# A minibinder against a cyanobacterial PAC domain-containing protein

The starting design is a 94-residue minibinder that lays two helices and their connecting loop against a PAC domain-containing protein from Cyanobacteriota. All structures and outcomes here are computed by a predictive model, not measured in an assay.

Target sequence, possibly a single domain of the protein: MTSIVKDKSIFHHQATEAEIERYKGLLQTLSDAVDAKVSYVDKNQRYQFVNKQYEHWYETTADQLVGKTVHELMGEEYQQVKPYVESALSGQEVRYDCSLNFTDGQQRYLRITHIPHVSGSGEVVGIFVVCVDITEHKCLEEQLEQLKATEA

Starting design: ERERERESFFGFSSERDMAVFLFEALRRILSIVRESGSAKVDYPILLKRIVEFLGPLGQGDEIAEAVKDYPDFESRVDAFIDIFLERERERERE

Computed backbone of the complex, before any changes:
Amino acid sequence: MTSIVKDKSIFHHQATEAEIERYKGLLQTLSDAVDAKVSYVDKNQRYQFVNKQYEHWYETTADQLVGKTVHELMGEEYQQVKPYVESALSGQEVRYDCSLNFTDGQQRYLRITHIPHVSGSGEVVGIFVVCVDITEHKCLEEQLEQLKATEA
Amino acid sequence: ERERERESFFGFSSERDMAVFLFEALRRILSIVRESGSAKVDYPILLKRIVEFLGPLGQGDEIAEAVKDYPDFESRVDAFIDIFLERERERERE
Repeated sequence: MTSIVKDKSIFHHQATEAEIERYKGLLQTLSDAVDAKVSYVDKNQRYQFVNKQYEHWYETTADQLVGKTVHELMGEEYQQVKPYVESALSGQEVRYDCSLNFTDGQQRYLRITHIPHVSGSGEVVGIFVVCVDITEHKCLEEQLEQLKATEA
Repeated sequence: ERERERESFFGFSSERDMAVFLFEALRRILSIVRESGSAKVDYPILLKRIVEFLGPLGQGDEIAEAVKDYPDFESRVDAFIDIFLERERERERE
């Protein structure tokens, strides 16, 4: 255990870079079967993979997204998610709803789950991120509430 | 910068450890998506891909055969994941 250097990360040396890239590609391929944004960020909040839904959301390719931090990608909207990302990096699985802008300027409602990736030593090495677009659900709820108000 | 092939808590020590990680993540992702009620899963494609993924580890076709009589693709995927992870959990106890 003490041979693990806490003050120095050796994150990329357990598997070859080619093996890591292959497994990231496989996870992306598996998560592309799911109609939700799925990604993984490391403990420095840098994206290690994103699925196809990220490409649609940001209108760019995964290659342009991988390597950016969550803050670099989200810009000012990062402030909405920052405390949740930090909580996940401390080891807490968190789930929350937020409102984010889509690239066309439309506001979207997302249900976001952060799942900490905890190593065998108990250290958080990254976060899985699952974002489900719940905009239609929210719109239907608002229509139902409006209908109830007019009935009163 | 040092190279360390095993003992890294940020990497995987084997393809089998990587597969366990991926299947645990996949199980959790599917649970989240189902709870949302707002997102869909292409279960036939997913089943095909997890079978192909485990082919090099020698387990894909065997588990696919074990789940072929489940009533739909969703239940086959769920059973596939459960069987793989349970087998790996049992190996770890040895």

Binder helix 1 runs from the target's helical Tyr23 across a sheet bearing Val38, Ile115, Phe128 and Val130. Salt bridges flank this nonpolar surface, joining binder Glu15, Arg28 and Glu35 to target Arg22, Glu93 and Arg95, respectively. The connecting loop pairs its backbone with target Ala33 and Asp35, and helix 2 rests on the target helix around Leu26 and Leu30. Each trial alters the best design so far, called the parent.

## Helix 1 and its charged flanks

Trial 1 combines E15L, R28I and I32R. In the parent, Glu15 and Arg28 pair with target Arg22 and Glu93, while Ile32 lies on target Thr113, Ile115 and Val130. Given these replacements, the variant is expected to fall short of the parent in binding. The pose shifts and both original salt bridges go. Arg32 takes over target Glu93 but sits near target Arg95, so repulsion and lost nonpolar packing may contribute.

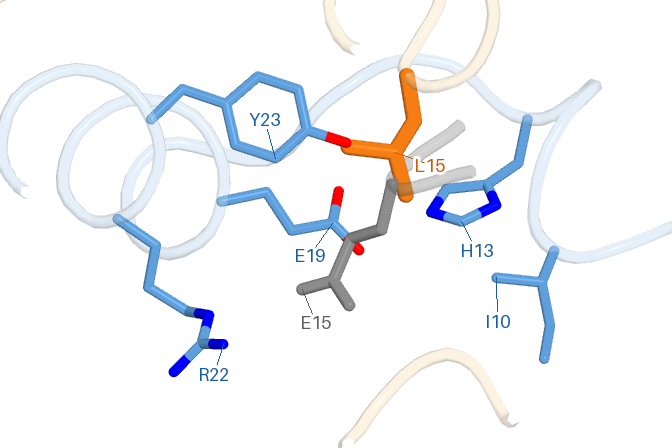
E15L near target Glu19, Arg22 and Tyr23, with the old side chain gray, the new one orange and target residues blue. In every panel, a dashed line is a polar contact in that particular model; the discussion ignores those that don't recur across predictions.

Trial 2 makes E1D, at a position with no steady contact, and E15I, replacing the partner of target Arg22. Assessed against the target, the variant shows essentially no change in predicted affinity, and the parent stays. Ile15 meets target Ile10 and Glu19 in a shifted pose, suggesting that packing can stand in for this salt bridge.

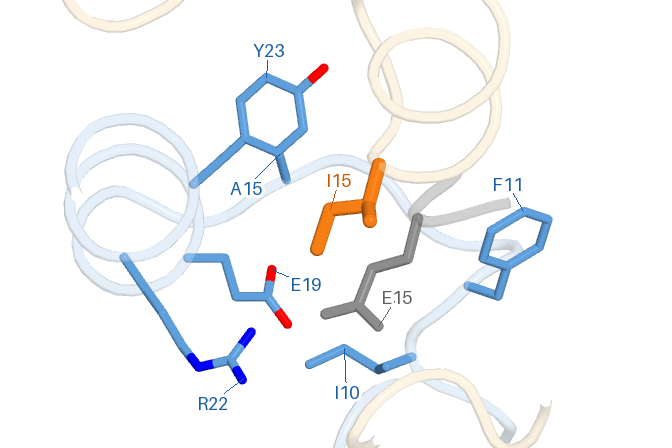
E15I with target Ile10, Glu19, Arg22 and Tyr23.

Trial 3 introduces E5Y and F12E in the binder's leading loop, where Glu5 has no steady partner and Phe12 grazes target Gln14 and His117. Should both be made, recognition is predicted to continue much as before, and neither is kept. The new side chains find no lasting contact. The pose moves and binder Glu15 loses its salt bridge, which again appears dispensable.

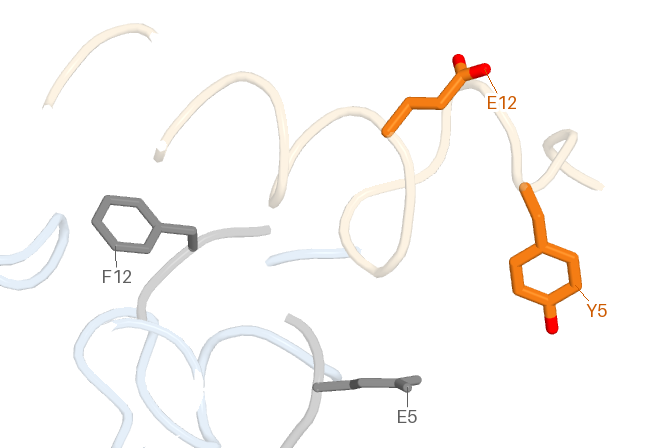
F12E and E5Y, with the old binder laid onto the new pose and no target residue near enough to draw.

## Along the target helix

Trial 4 pairs L22I with K40R. Binder Leu22 touches target Leu27, and Lys40 bonds backbone to backbone with target Asp35. The variant's affinity is estimated to be higher than the parent's, and it becomes the new parent. Ile22 now rests on target Tyr23, while Arg40 preserves the backbone bond. Isoleucine's branching may fit the target helix better, though neither replacement is tested alone.

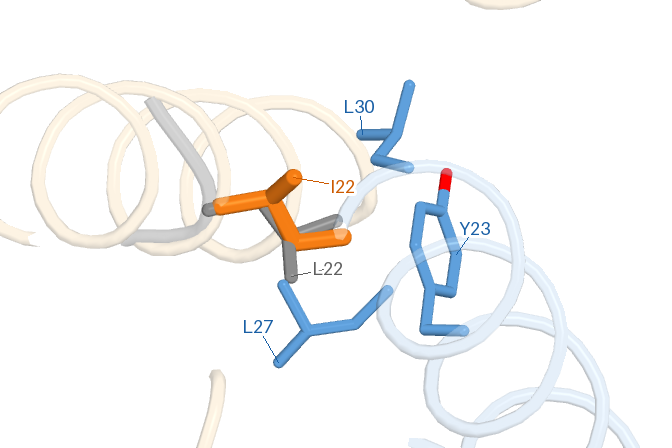
L22I with target Tyr23, Leu27 and Leu30.

Trial 5 makes F12Y and E15L. Binder Phe12 now brushes target Ala15, and Glu15 engages target Arg22 and Tyr23. The computed binding outlook is neutral, leaving the parent in place. Tyr12 reaches target His117, while Leu15 lies against target Glu19 and Tyr23 and forms a backbone bond with target His13. These gains may simply offset the polar contacts given up.

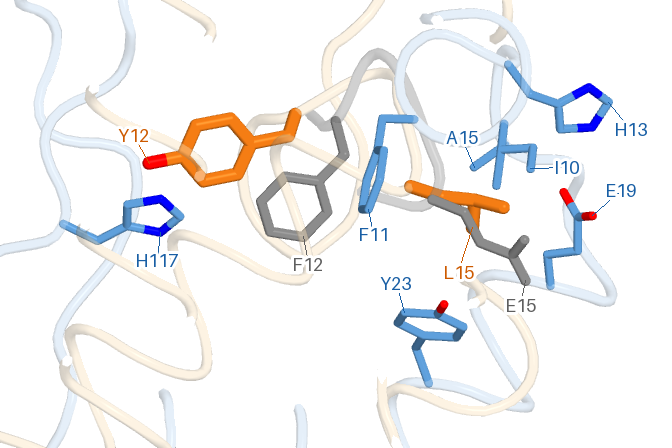
E15L and F12Y with target His13, Glu19, Tyr23 and His117.

Trial 6 tests M18I and L46I, where binder Met18 touches target Tyr23 and Leu46 covers target Leu30 and Ala33. With these replacements, the modelled association seems to hold, and the parent is retained. Although the pose shifts, both isoleucines keep the same partners, which suggests some tolerance for nonpolar side chains of similar size.

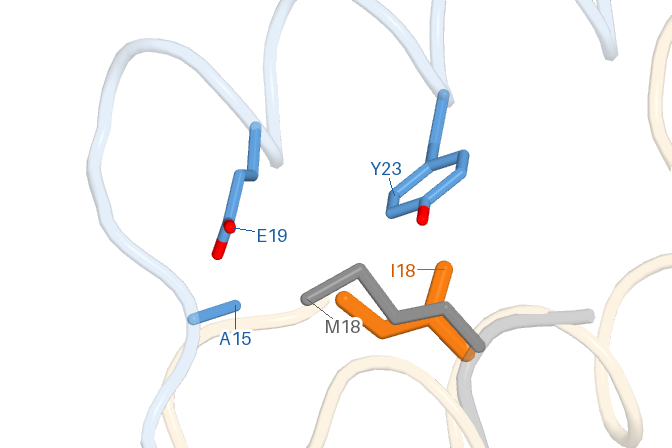
M18I with target Ala15, Glu19 and Tyr23.

## The face of the sheet

Trial 7 joins A19D to I29Y. Binder Ala19 has no steady contact, whereas Ile29 sits against target Val34 and Val38. Given this pair, the variant is expected to bind far less well than the parent. Asp19 gains bonds to target Arg22 and Tyr23, and Tyr29 leaves target Val34 to lie on Val38, Phe128 and Val130. The bulky, polar-tipped ring may suit this patch poorly, or Asp19 may pay heavily for shedding water.

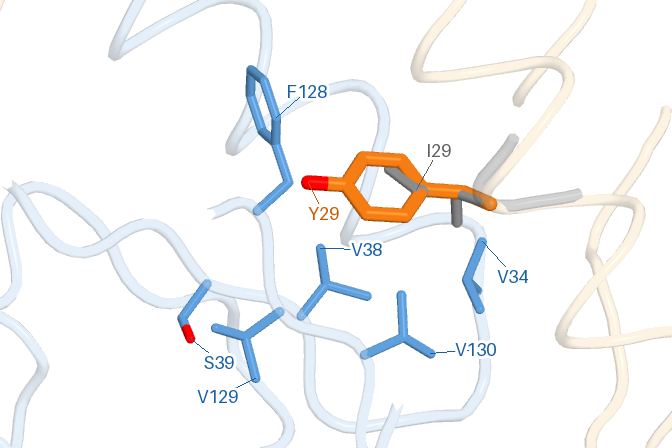
I29Y with target Val34, Val38, Phe128 and Val130.

Trial 8 combines S8K, S14I and I32M. Neither serine steadily touches the target in this parent, while Ile32 lies on target Thr113, Ile115 and Val130. The variant shows a large loss in predicted affinity. Met32 leaves target Ile115 and stretches to Arg111 and Val132, the pose shifts, and helix 2 loses contacts at target Thr29 and Leu30. The longer side chain may displace the binder, although the loop replacements could also contribute.

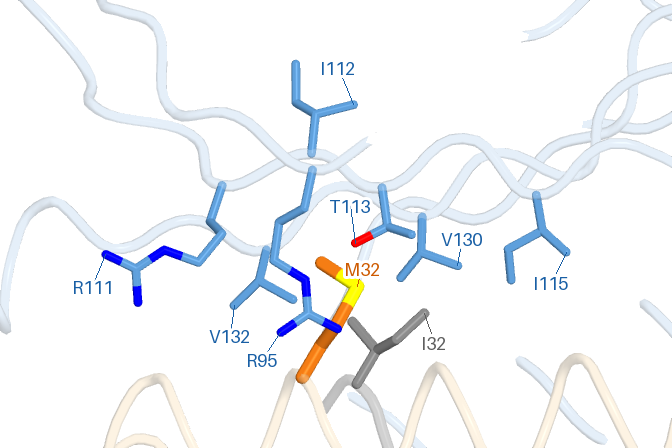
I32M with target Arg111, Thr113, Ile115, Val130 and Val132.

Trial 9 makes A19P and R28F. Binder Ala19 lacks a steady partner, and Arg28 pairs with target Glu93 while lying on target Ile115, near Arg95. Should both be made, recognition is predicted to deteriorate. In a shifted pose, Phe28 keeps the packing but cannot form the salt bridge. That loss echoes trial 1, though a proline within helix 1 is also a plausible cause.

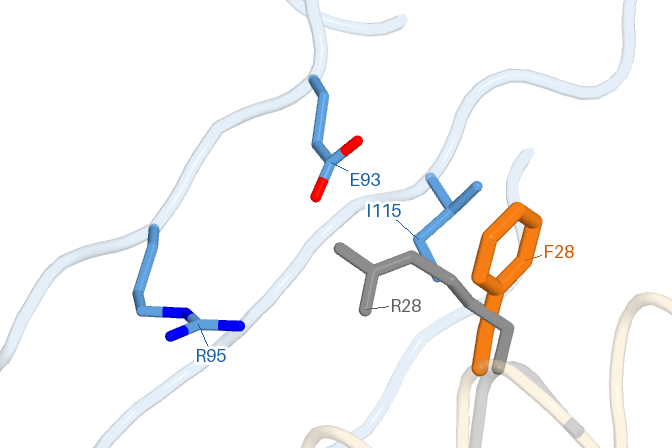
R28F with target Glu93, Arg95 and Ile115.

## The leading loop and the length of helix 1

Trial 10 introduces F12L and S13T, where binder Phe12 and Ser13 only skim target Ala15 and His12, respectively. This variant's affinity is estimated to exceed the parent's, and both replacements are carried forward. Leu12 has no steady contact, but Thr13 pairs its backbone with target Ala15. In the new pose, binder Phe9 settles on target Tyr23, and binder Phe10 on target Gln48 and Phe49. The benefit probably comes from reseating the loop as a whole.

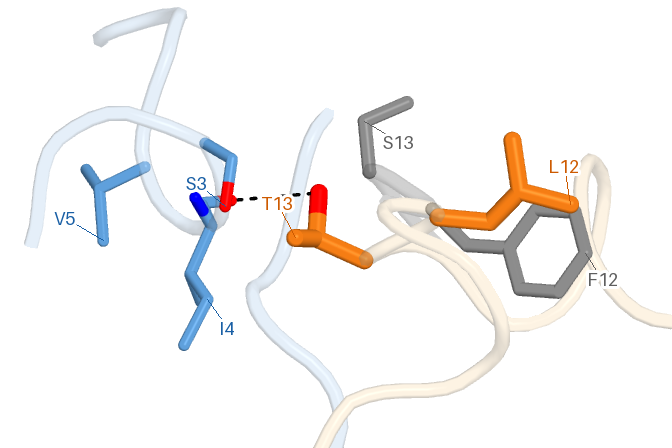
S13T and F12L, with the old binder laid onto the new pose, beside target Ser3, Ile4 and Val5.

Trial 11 combines E15P, I29E and I45K. Binder Glu15 now bonds to target Tyr23 but lies near the like charge of target Glu19. Ile29 covers target Val34, Val38 and Phe128, and Ile45 grazes target Ala33. The computed binding outlook is strongly negative. Pro15 nestles against target His13, Ala15 and Tyr23, and Lys45 hardly reaches target Asp32. Glu29 bonds to target Ser31, probably too little compensation for placing a charge among valines.

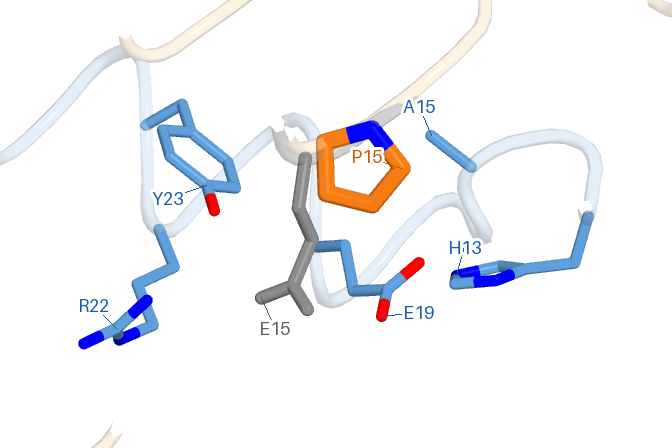
E15P with target His13, Ala15, Glu19 and Tyr23.

Trial 12 makes E15P alongside V33M and A39G. Binder Glu15 again starts beside target Glu19 and Tyr23, while Val33 touches target Val34 and Ala39 touches target Asp35. With these replacements, the modelled association seems to improve, giving a new parent. Pro15 sits as in trial 11, Met33 spreads over target Val34, Asp35 and Ala36, and Gly39 largely lets go as binder Arg40 adds a hydrogen bond to target Asp35. Proline suits a helix start and removes a repulsion, and methionine broadens the packing, but their shares cannot be separated.

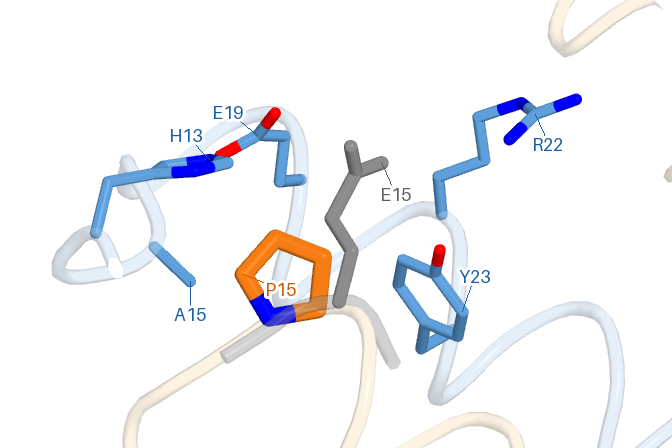
E15P beside target His13, Ala15, Glu19, Arg22 and Tyr23.

## The nonpolar centre and its borders

Trial 13 tests E7N, I29E and I45K. Binder Glu7 and Ile45 lightly brush target Lys24 and Ala33, and Ile29 covers target Val34, Val38 and Phe128. Given these replacements, the variant is expected to fall far short of the parent in binding. Asn7 and Lys45 remain marginal, while Glu29 bonds to target Ser31 and loses target Val34. As in trial 11, burying a carboxylate is a likely cost.

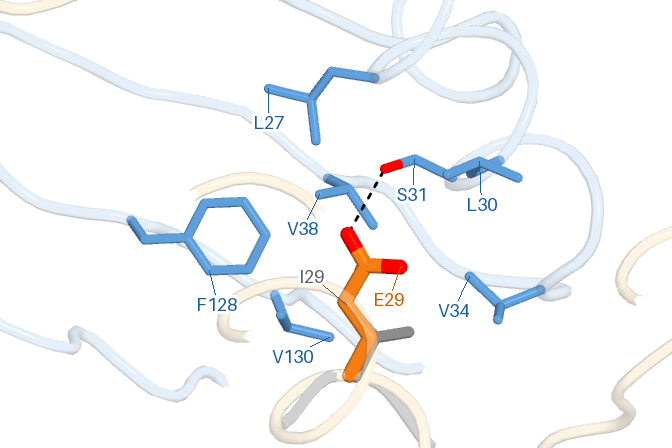
I29E with target Ser31, Val34, Val38 and Phe128.

Trial 14 pairs M18I with I29E. Binder Met18 now spans target Ile20 and Tyr23, and Ile29 occupies the same nonpolar patch. Assessed against the target, the variant shows a loss in predicted affinity. Ile18 no longer reaches target Ile20, and Glu29 again bonds to target Ser31. The recurring loss points to glutamate at position 29, while its smaller size here suggests that I45K may have added to the earlier ones.

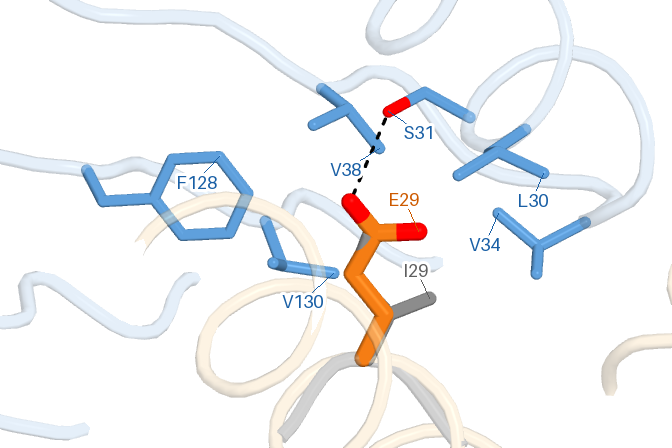
I29E with target Leu30, Ser31, Val34, Val38 and Phe128.

Trial 15 makes S14A and M18L. Binder Ser14 skims target His13 and Ala15, while Met18 lies on target Ile20 and Tyr23. Should both be made, recognition is predicted to weaken. Ala14 makes little contact, Leu18 keeps only target Tyr23, and binder Phe21 comes off target Phe128. Methionine's reach may matter once target Ile20 is within range, a contact absent when M18I was tolerated in trial 6.

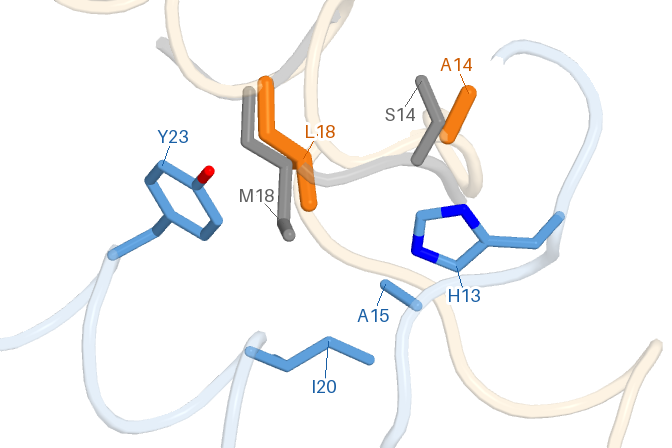
M18L and S14A with target His13, Ala15, Ile20 and Tyr23.

Trial 16 introduces L12R and E35D. Binder Leu12 grazes target His117, and Glu35 pairs with target Arg95. The variant's affinity is estimated to be far lower than the parent's. Asp35 keeps the salt bridge and Arg12 makes only glancing contacts, so local changes explain little. The pose shifts, however, and binder Phe9 leaves target Tyr23 and Lys24, suggesting that the leading loop is unseated.

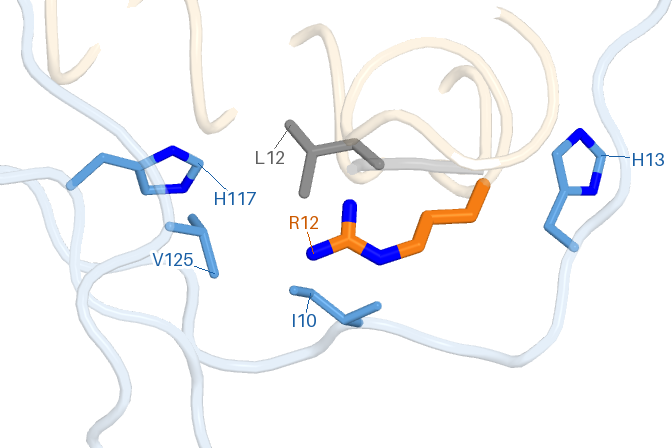
L12R with target Ile10, His13, His117 and Val125.

## The interface as a whole

The best design is that of trial 12, carrying F12L, S13T, E15P, L22I, V33M, A39G and K40R. It is predicted to bind far better than the starting design, and its interface is modelled with confidence.

Final design: ERERERESFFGLTSPRDMAVFIFEALRRILSIMRESGSGRVDYPILLKRIVEFLGPLGQGDEIAEAVKDYPDFESRVDAFIDIFLERERERERE

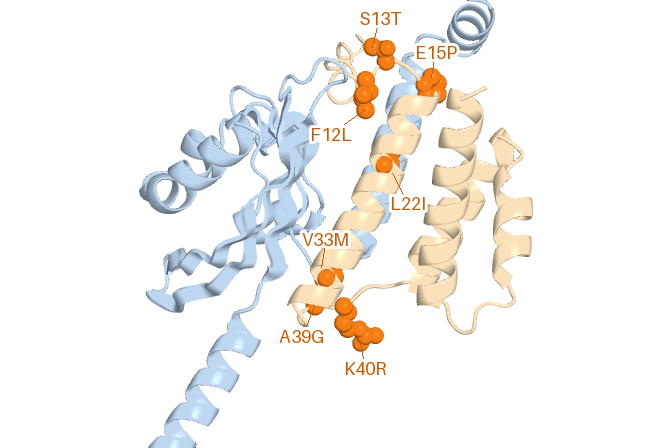
The final complex, with the target pale blue, the binder pale orange and side chains that differ from the start as orange spheres.

The predictions favor a continuous nonpolar face on the binder. Its Phe21, Ala25, Ile29 and Ile32 cover the target sheet, and its Met18, Ile22, Leu46, Ile50 and Phe53 line the target helix. At the rim, they favor a positive side chain at binder position 28 for target Glu93 and a negative one at position 35 for target Arg95.

The favored design also pairs backbones, through binder Thr13, Arg40 and Asp42, and lays the aromatic rings of binder Phe9 and Phe10 on the target. Binder position 15 needs no charge and accepts proline, while position 33 accommodates a longer nonpolar side chain.

Since every trial combines replacements, the cautions are inferences. The predictions weigh against a charged or bulky polar residue at binder position 29, longer side chains at 32, removing the charge at 28, shortening the reach of 18 once it touches target Ile20, and changes that dislodge the seated leading loop.